Student: How can a nanobody grip a mostly helical surface where acidic side chains, which are costly to strip of water, lie among hydrophobic ones? That is the problem at this site on interleukin 32 from Carnivora.

The target is: MCFTKTGRGTTEDLRLKMHQMVDSFCNNHQNQPEGQEQEQVALLQLEDDFNEVLLDTVDLHYQNSNQESAPLLPEVRQELRSRVRRSSVPSLEDESVEVWDPRESFYDRALRLFQRLLCCLQQKWQAVLAWVRRMVAAGMQALCSAVETVWSVFQDFCSFVAQVLRSAIQA

The starting nanobody is: EVQLVESGGGVVQPGGSLRLSCVASRITFDPISLAWYRQTPGNQRDWLATIGLSGRQYYADSVKGRFTVSRDNAKNTVYLQMNSLRPEDTALYYCRDQYSPYWGQGTLVTVSS

Predicted complex (target, then binder):
Amino acid sequence: MCFTKTGRGTTEDLRLKMHQMVDSFCNNHQNQPEGQEQEQVALLQLEDDFNEVLLDTVDLHYQNSNQESAPLLPEVRQELRSRVRRSSVPSLEDESVEVWDPRESFYDRALRLFQRLLCCLQQKWQAVLAWVRRMVAAGMQALCSAVETVWSVFQDFCSFVAQVLRSAIQA
Amino acid sequence: EVQLVESGGGVVQPGGSLRLSCVASRITFDPISLAWYRQTPGNQRDWLATIGLSGRQYYADSVKGRFTVSRDNAKNTVYLQMNSLRPEDTALYYCRDQYSPYWGQGTLVTVSS
Repeated sequence: MCFTKTGRGTTEDLRLKMHQMVDSFCNNHQNQPEGQEQEQVALLQLEDDFNEVLLDTVDLHYQNSNQESAPLLPEVRQELRSRVRRSSVPSLEDESVEVWDPRESFYDRALRLFQRLLCCLQQKWQAVLAWVRRMVAAGMQALCSAVETVWSVFQDFCSFVAQVLRSAIQA
Repeated sequence: EVQLVESGGGVVQPGGSLRLSCVASRITFDPISLAWYRQTPGNQRDWLATIGLSGRQYYADSVKGRFTVSRDNAKNTVYLQMNSLRPEDTALYYCRDQYSPYWGQGTLVTVSS
């Protein structure tokens, strides 16, 4: 349990967390790559953590969008989680470990793996967004608004990471 | 303003058990994943185990089967249950939010033969 995160800070907290996650992941690989099994476990941990951070932010934004609104019903939150896990795009968990290139810098390899994870997460969350948009007619406007806000912040972060990776390749 | 406090260390005989605790206080948001590390003098901290917000658990091969991580979100506490302790497990044990730079003071575990 955390103390309240009400008000204008919800999207800024999400931005901070995502930047901390990319920095931590890439810095942990700075000296040399982990073994391929450890990399796979780290990517699974990262995917799980990202999905929970995004879900928590949706829930908090939903609560804060209408001051009298209660948190998401547990059933709704679990449905969102299930839909992220049921995306038609293969999860990182289902793919073979990517072939390691020993001449790539350890930091740049970590950044590339992170960016590929973000691409998978984008597809999963795009499916969630499509679902909540269909539910607006059923009265779920506040949930849809929360998911759209979180999606926008996540997309900006994904674009930032892609740009950092492009800059590292060109250097 | 996040503070993580490790506790539960002590002196134990080989084959014994200890449970370490990590309590988060005065945080601006809940830790996403908490991880346990250990360090001997002159060496880098070694990762041991992680528990995510969802409750999924991950272990380094060196402790798999002997150590168990768990969390109690109501208490903002993560535990490391250490069984079948060996002299090489003697170290200063830390917990950390996996995605932040916060380190506590650690709690010393001594396994004396």

Tutor: In general, it has to cover the hydrophobic groups while giving buried acids hydrogen-bond partners. The structures and outcomes here are computed rather than measured, with each predicted complex judged at its interface. Numbering runs sequentially along each chain, without an antibody scheme.

Student: The binder's Tyr58, in CDR2, rests against target Val41 and Gln45. What does Tyr58 to Phe do?

Tutor: It is predicted to be advantageous, and Phe58 enters the working design. The ring keeps both contacts and adds target Leu44. Shedding the hydroxyl may suit this partly hydrophobic patch.

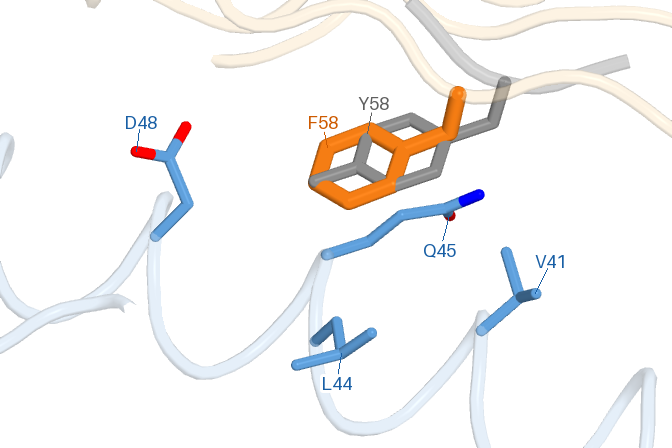
Tyr58 to Phe beside target Val41, Leu44, Gln45 and Asp48, with the old side chain gray, the new one orange and target residues blue. Only one of the repeated predictions is pictured each time, with dashes for its possible hydrogen bonds; the text counts only contacts that most of the models share.

Student: In CDR3, Gln98 hydrogen-bonds to target Gln45 and makes a backbone hydrogen bond with Ser24. What about Gln98 to Ser?

Tutor: This variant is superior by the score, so Ser98 is carried forward with Phe58. Serine only grazes target Ser24 and Asn28. Elsewhere, binder Thr50 gains a hydrogen bond to target Gln45, and binder Leu53 gains packing and a backbone hydrogen bond with Asp49, while binder Ile32 loses contact with Lys17, Met21 and Asp49. A smaller residue may let CDR2 settle closer.

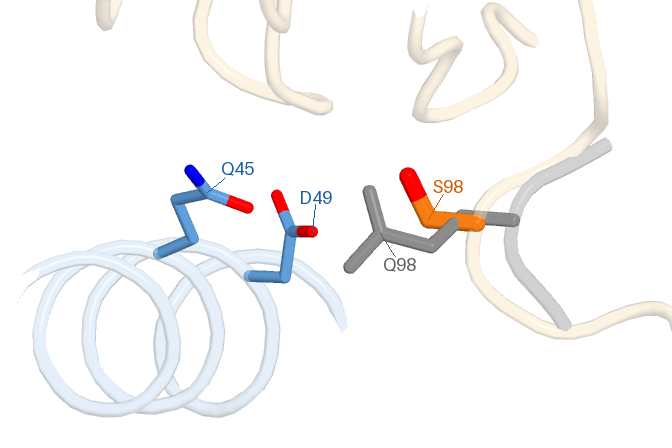
Gln98 to Ser, with target Gln45 and Asp49.

Student: Besides those Asp49 contacts, Leu53 in CDR2 lies against target Glu52. How does Leu53 to Phe fare?

Tutor: It is inferior by the score, and leucine stays. Phenylalanine finds no consistent target contact, although binder Ser98 gains a backbone hydrogen bond with target Ser24. The ring probably fits this space poorly.

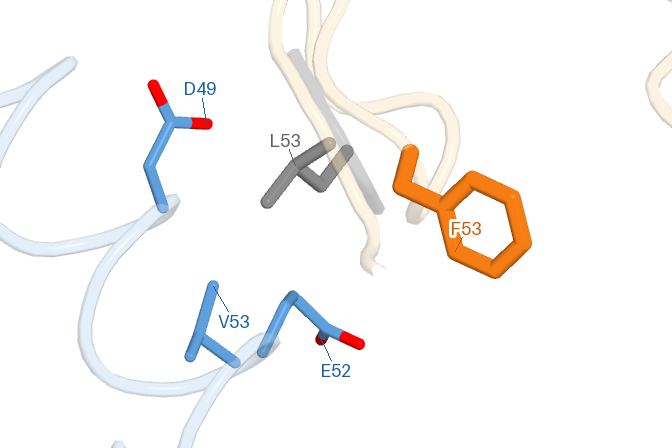
Leu53 to Phe, with target Asp49, Glu52 and Val53.

Student: Phe58 touches target Val41, Leu44 and Gln45. What happens with Phe58 to Tyr, now that Ser98 is present?

Tutor: The reversal is predicted to be tolerated, with essentially no change, and Phe58 remains. Tyrosine touches the same residues, though some surrounding contacts change, including loss of the bond from binder Thr50 to Gln45. Phenylalanine's earlier advantage may therefore depend on context.

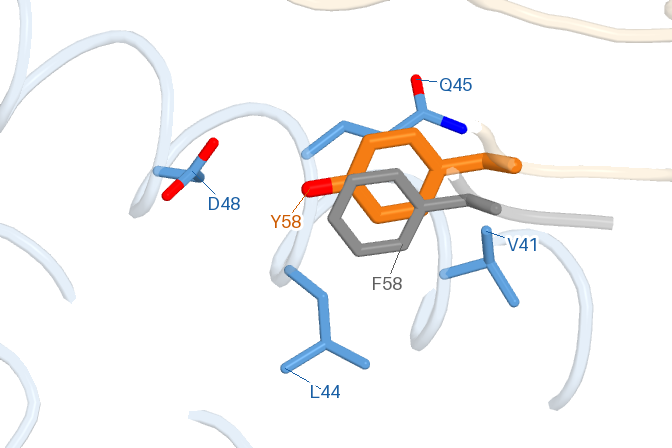
Phe58 to Tyr, with target Val41, Leu44, Gln45 and Asp48.

Student: Ser54 in CDR2 hydrogen-bonds to target Asp48 and sits against Glu52. What of Ser54 to Pro?

Tutor: That is predicted to be severely damaging. No reliable binding arrangement emerges. Proline removes the hydroxyl and constrains the backbone, and either could upset the loop.

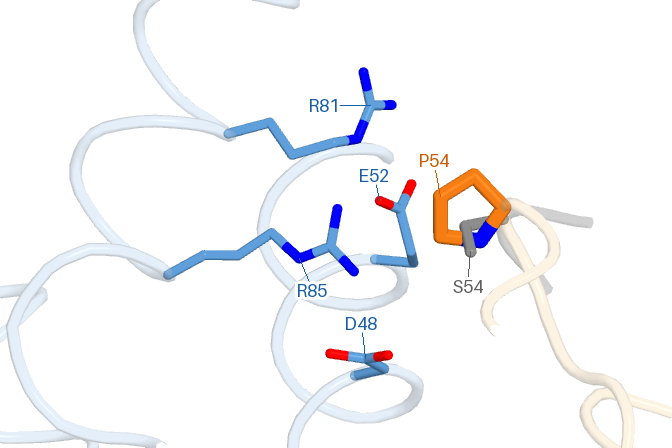
Ser54 to Pro, with target Asp48, Glu52, Arg81 and Arg85.

Student: And Ser54 to Arg, next to those same target acids, Asp48 and Glu52?

Tutor: It is far inferior by the score, and the binder cannot be placed with confidence. Despite its complementary charge, arginine may be too large to replace serine's close hydrogen bond.

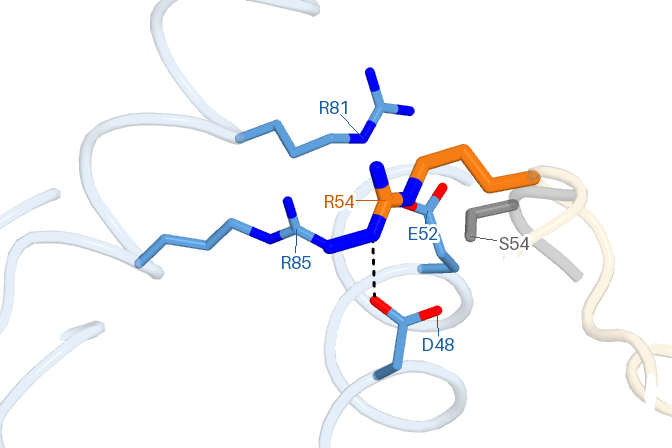
Ser54 to Arg, with target Asp48, Glu52, Arg81 and Arg85.

Student: Tyr99 in CDR3 contacts target Gln20, Met21, Ser24, Leu46 and Asp49. It hydrogen-bonds to Asp49 and has backbone hydrogen bonds with Gln20 and Ser24. What follows from Tyr99 to Val?

Tutor: The prediction is that it is highly damaging. The complex has no dependable geometry. Valine presumably cannot span the space the ring fills, and it has no hydroxyl for Asp49.

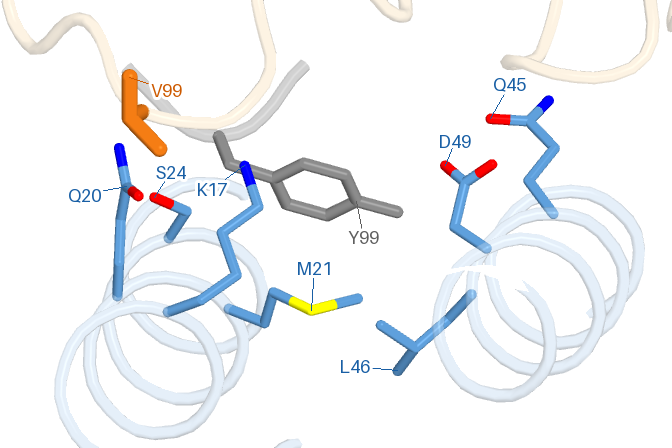
Tyr99 to Val, laid onto the earlier design's pose, with target Gln20, Met21, Ser24, Leu46 and Asp49.

Student: Ser33 in CDR1 also hydrogen-bonds to target Asp49. How does Ser33 to Asp compare?

Tutor: By the score it is far inferior, leaving no trustworthy model of the contacts. The likely cause is repulsion, since a hydrogen-bond donor becomes a carboxylate facing another carboxylate.

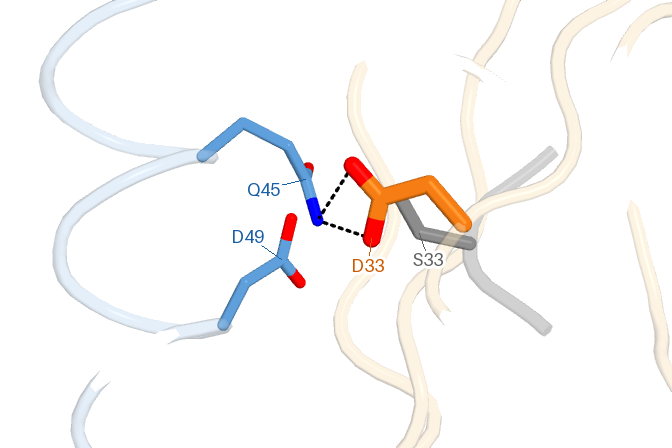
Ser33 to Asp, with target Gln45 and Asp49.

Student: Back at Ser54, with its bond to target Asp48 and contact with Glu52, what does Ser54 to Asn give?

Tutor: It is predicted to be strongly damaging. Asparagine still touches Glu52, but the Asp48 bond disappears, the binder shifts, and its Arg56 no longer rests on Asp48. Polarity alone seems insufficient without serine's size and geometry.

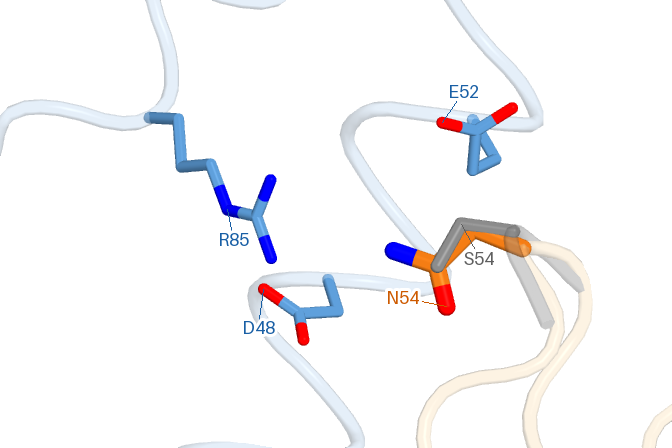
Ser54 to Asn, with target Asp48, Glu52 and Arg85.

Student: Tyr99 to Gly removes the ring that lies against target Met21 and Leu46. What is the result?

Tutor: The variant is greatly inferior by the score. Glycine just brushes target Ser24, and the binder moves. New hydrogen bonds, from binder Ser33 to target Gln45 and binder Ser98 to target Asn28, apparently cannot make up for the missing tyrosine.

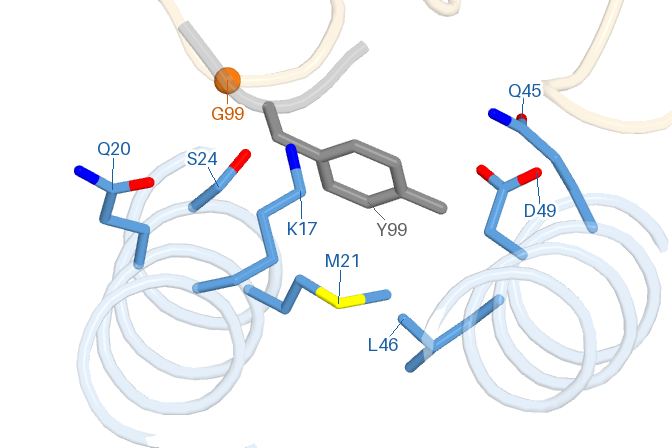
Tyr99 to Gly, with target Gln20, Met21, Ser24, Leu46 and Asp49.

Student: What about Ser54 to Lys, where serine meets target Asp48 and Glu52?

Tutor: This substitution is predicted to be very damaging, and the binder's position becomes uncertain. Like proline, arginine and asparagine, lysine adds bulk and removes the hydroxyl, which suggests a shared cause. The working design keeps Ser54.

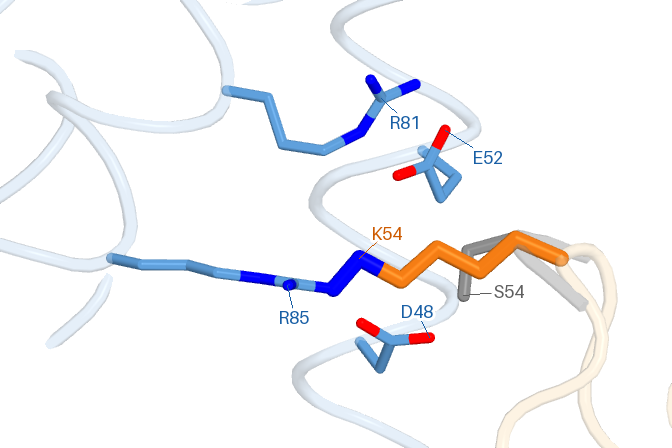
Ser54 to Lys, with target Asp48, Glu52, Arg81 and Arg85.

Student: Phe58 to Asn puts an amide where the ring covers target Val41, Leu44 and Gln45. How does that fare?

Tutor: It comes out far inferior by the score. Asparagine touches Val41 and hydrogen-bonds to Gln45, but loses Leu44. The binder shifts, its framework Trp47 leaves Val41, and its Thr50 loses the Gln45 bond. With both phenylalanine and tyrosine acceptable, broad aromatic packing seems to be what matters.

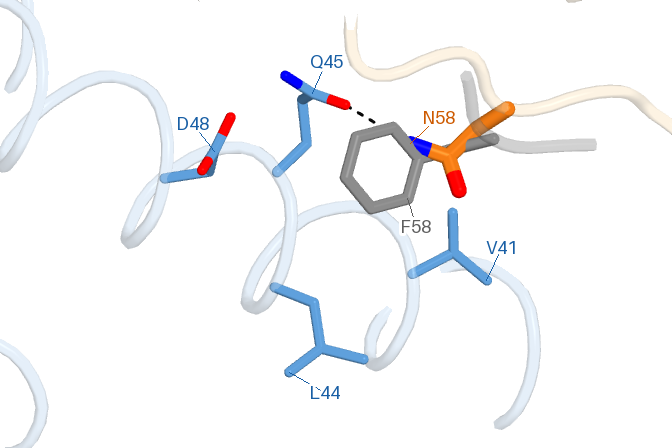
Phe58 to Asn, with target Val41, Leu44, Gln45 and Asp48.

Student: Leu53 lies against target Asp49 and Glu52. What does Leu53 to Asn do?

Tutor: It is predicted to be damaging. Asparagine trades those contacts for a hydrogen bond to target Asp56, while binder Ile32 gains packing with Lys17, Asp49 and Val53. Taken with the phenylalanine variant, this suggests that leucine's shape matters, even among acids.

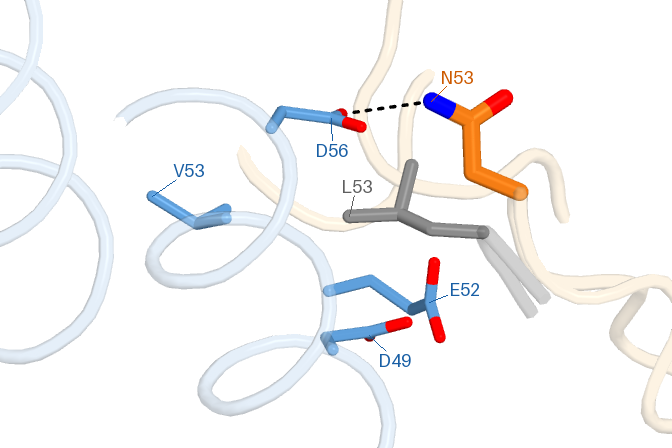
Leu53 to Asn, with target Asp49, Glu52, Val53 and Asp56.

Student: Ser98 has only glancing contact with target Ser24 and Asn28. What about Ser98 to Leu?

Tutor: That variant is inferior by the score, so serine stays. Leucine merely skims target Asn28, Gln45 and Asp49, and the binder changes position. Since serine also surpasses glutamine, smallness may be its contribution.

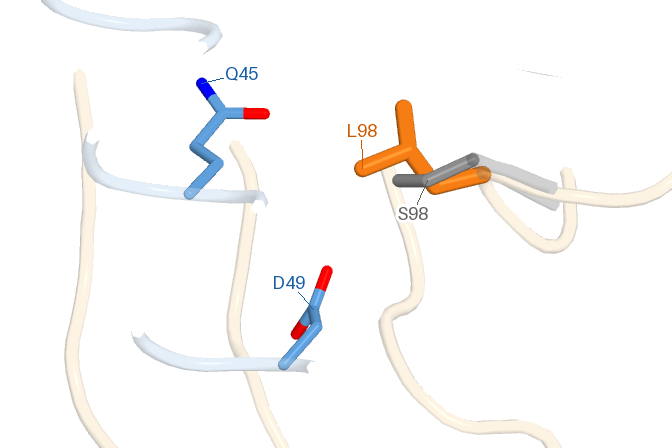
Ser98 to Leu, with target Gln45 and Asp49.

Student: How does Tyr99 to Ile compare, given tyrosine's packing with target Met21 and Leu46 and its bond to Asp49?

Tutor: It is predicted to be severely damaging. No convincing complex emerges, so a hydrophobic side chain without tyrosine's reach, flat ring and hydroxyl appears inadequate.

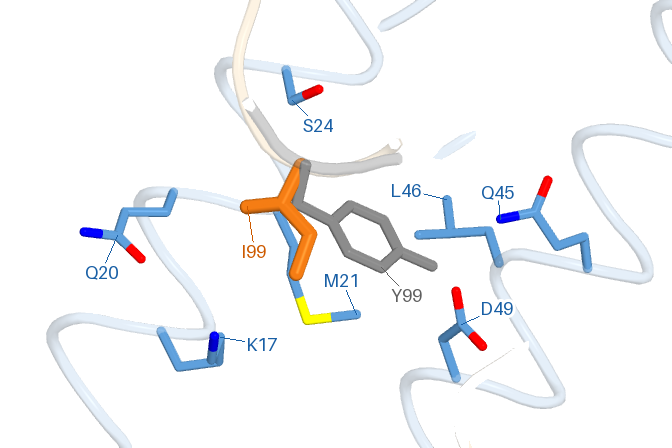
Tyr99 to Ile, laid onto the earlier design's pose, with target Gln20, Met21, Ser24, Leu46 and Asp49.

Student: Arg96 in CDR3 scarcely reaches target Asn28. What happens with Arg96 to Trp?

Tutor: It is predicted to be tolerated, about level with the working design, which keeps arginine. Tryptophan rests against Asn28, and binder Phe29 gains contact with target Lys17, Met21 and Val53. However, binder Thr50 loses its Gln45 bond and Tyr99 its packing with Ser24, so gains and losses may cancel.

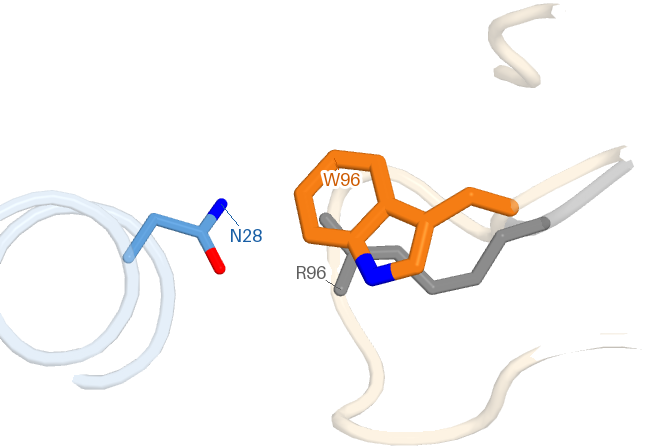
Arg96 to Trp, with target Asn28.

Student: And Tyr99 to Lys, where tyrosine covers target Met21 and Leu46 and bonds to Asp49?

Tutor: By the score, lysine is far inferior. The binder has no well-defined placement. An amine could in principle pair with Asp49, but a flexible, charged chain probably cannot replace the ring's packing.

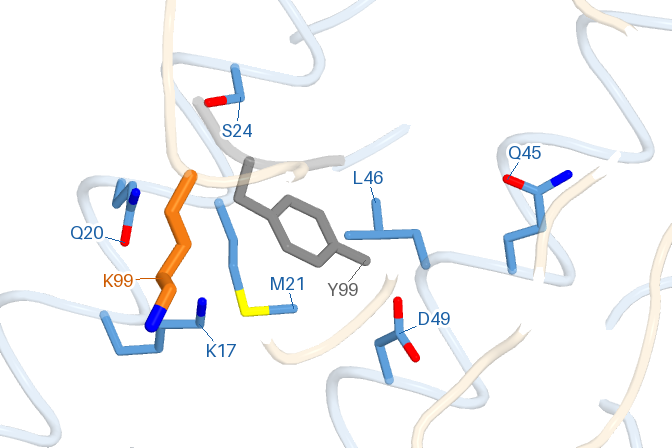
Tyr99 to Lys, laid onto the earlier design's pose, with target Gln20, Met21, Ser24, Leu46 and Asp49.

Student: Which design is best overall?

Tutor: The one combining Tyr58 to Phe with Gln98 to Ser. It is far superior to the start by the score, though its interface is predicted with only moderate confidence.

Its sequence is: EVQLVESGGGVVQPGGSLRLSCVASRITFDPISLAWYRQTPGNQRDWLATIGLSGRQFYADSVKGRFTVSRDNAKNTVYLQMNSLRPEDTALYYCRDSYSPYWGQGTLVTVSS

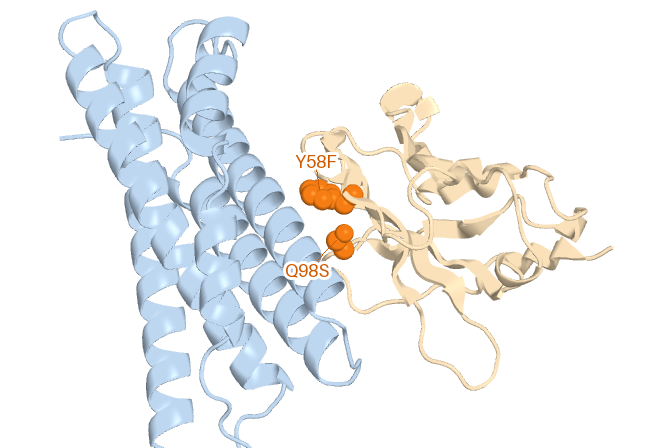
The whole final complex, with the target pale blue, the binder pale orange and the side chains that differ from the start as orange spheres.

Student: So what does this target want from a binder?

Tutor: The predictions favor meeting its acids with neutral hydroxyls: binder Ser54 for target Asp48, and binder Ser33 and Tyr99 for Asp49. They also favor well-fitted packing, with Tyr99 against target Met21 and Leu46, Leu53 against Asp49 and Glu52, and an aromatic ring at binder position 58 over Val41, Leu44 and Gln45. Binder position 98 does best with a small serine, while 96 accepts arginine or tryptophan.

They disfavor an acid at 33, phenylalanine or asparagine at 53, proline or longer side chains at 54, and loss of the ring at 58 or 99. Acidic as the site is, a positive charge at 54 or 99 is predicted to be a poor exchange for close fit and well-placed hydrogen bonds.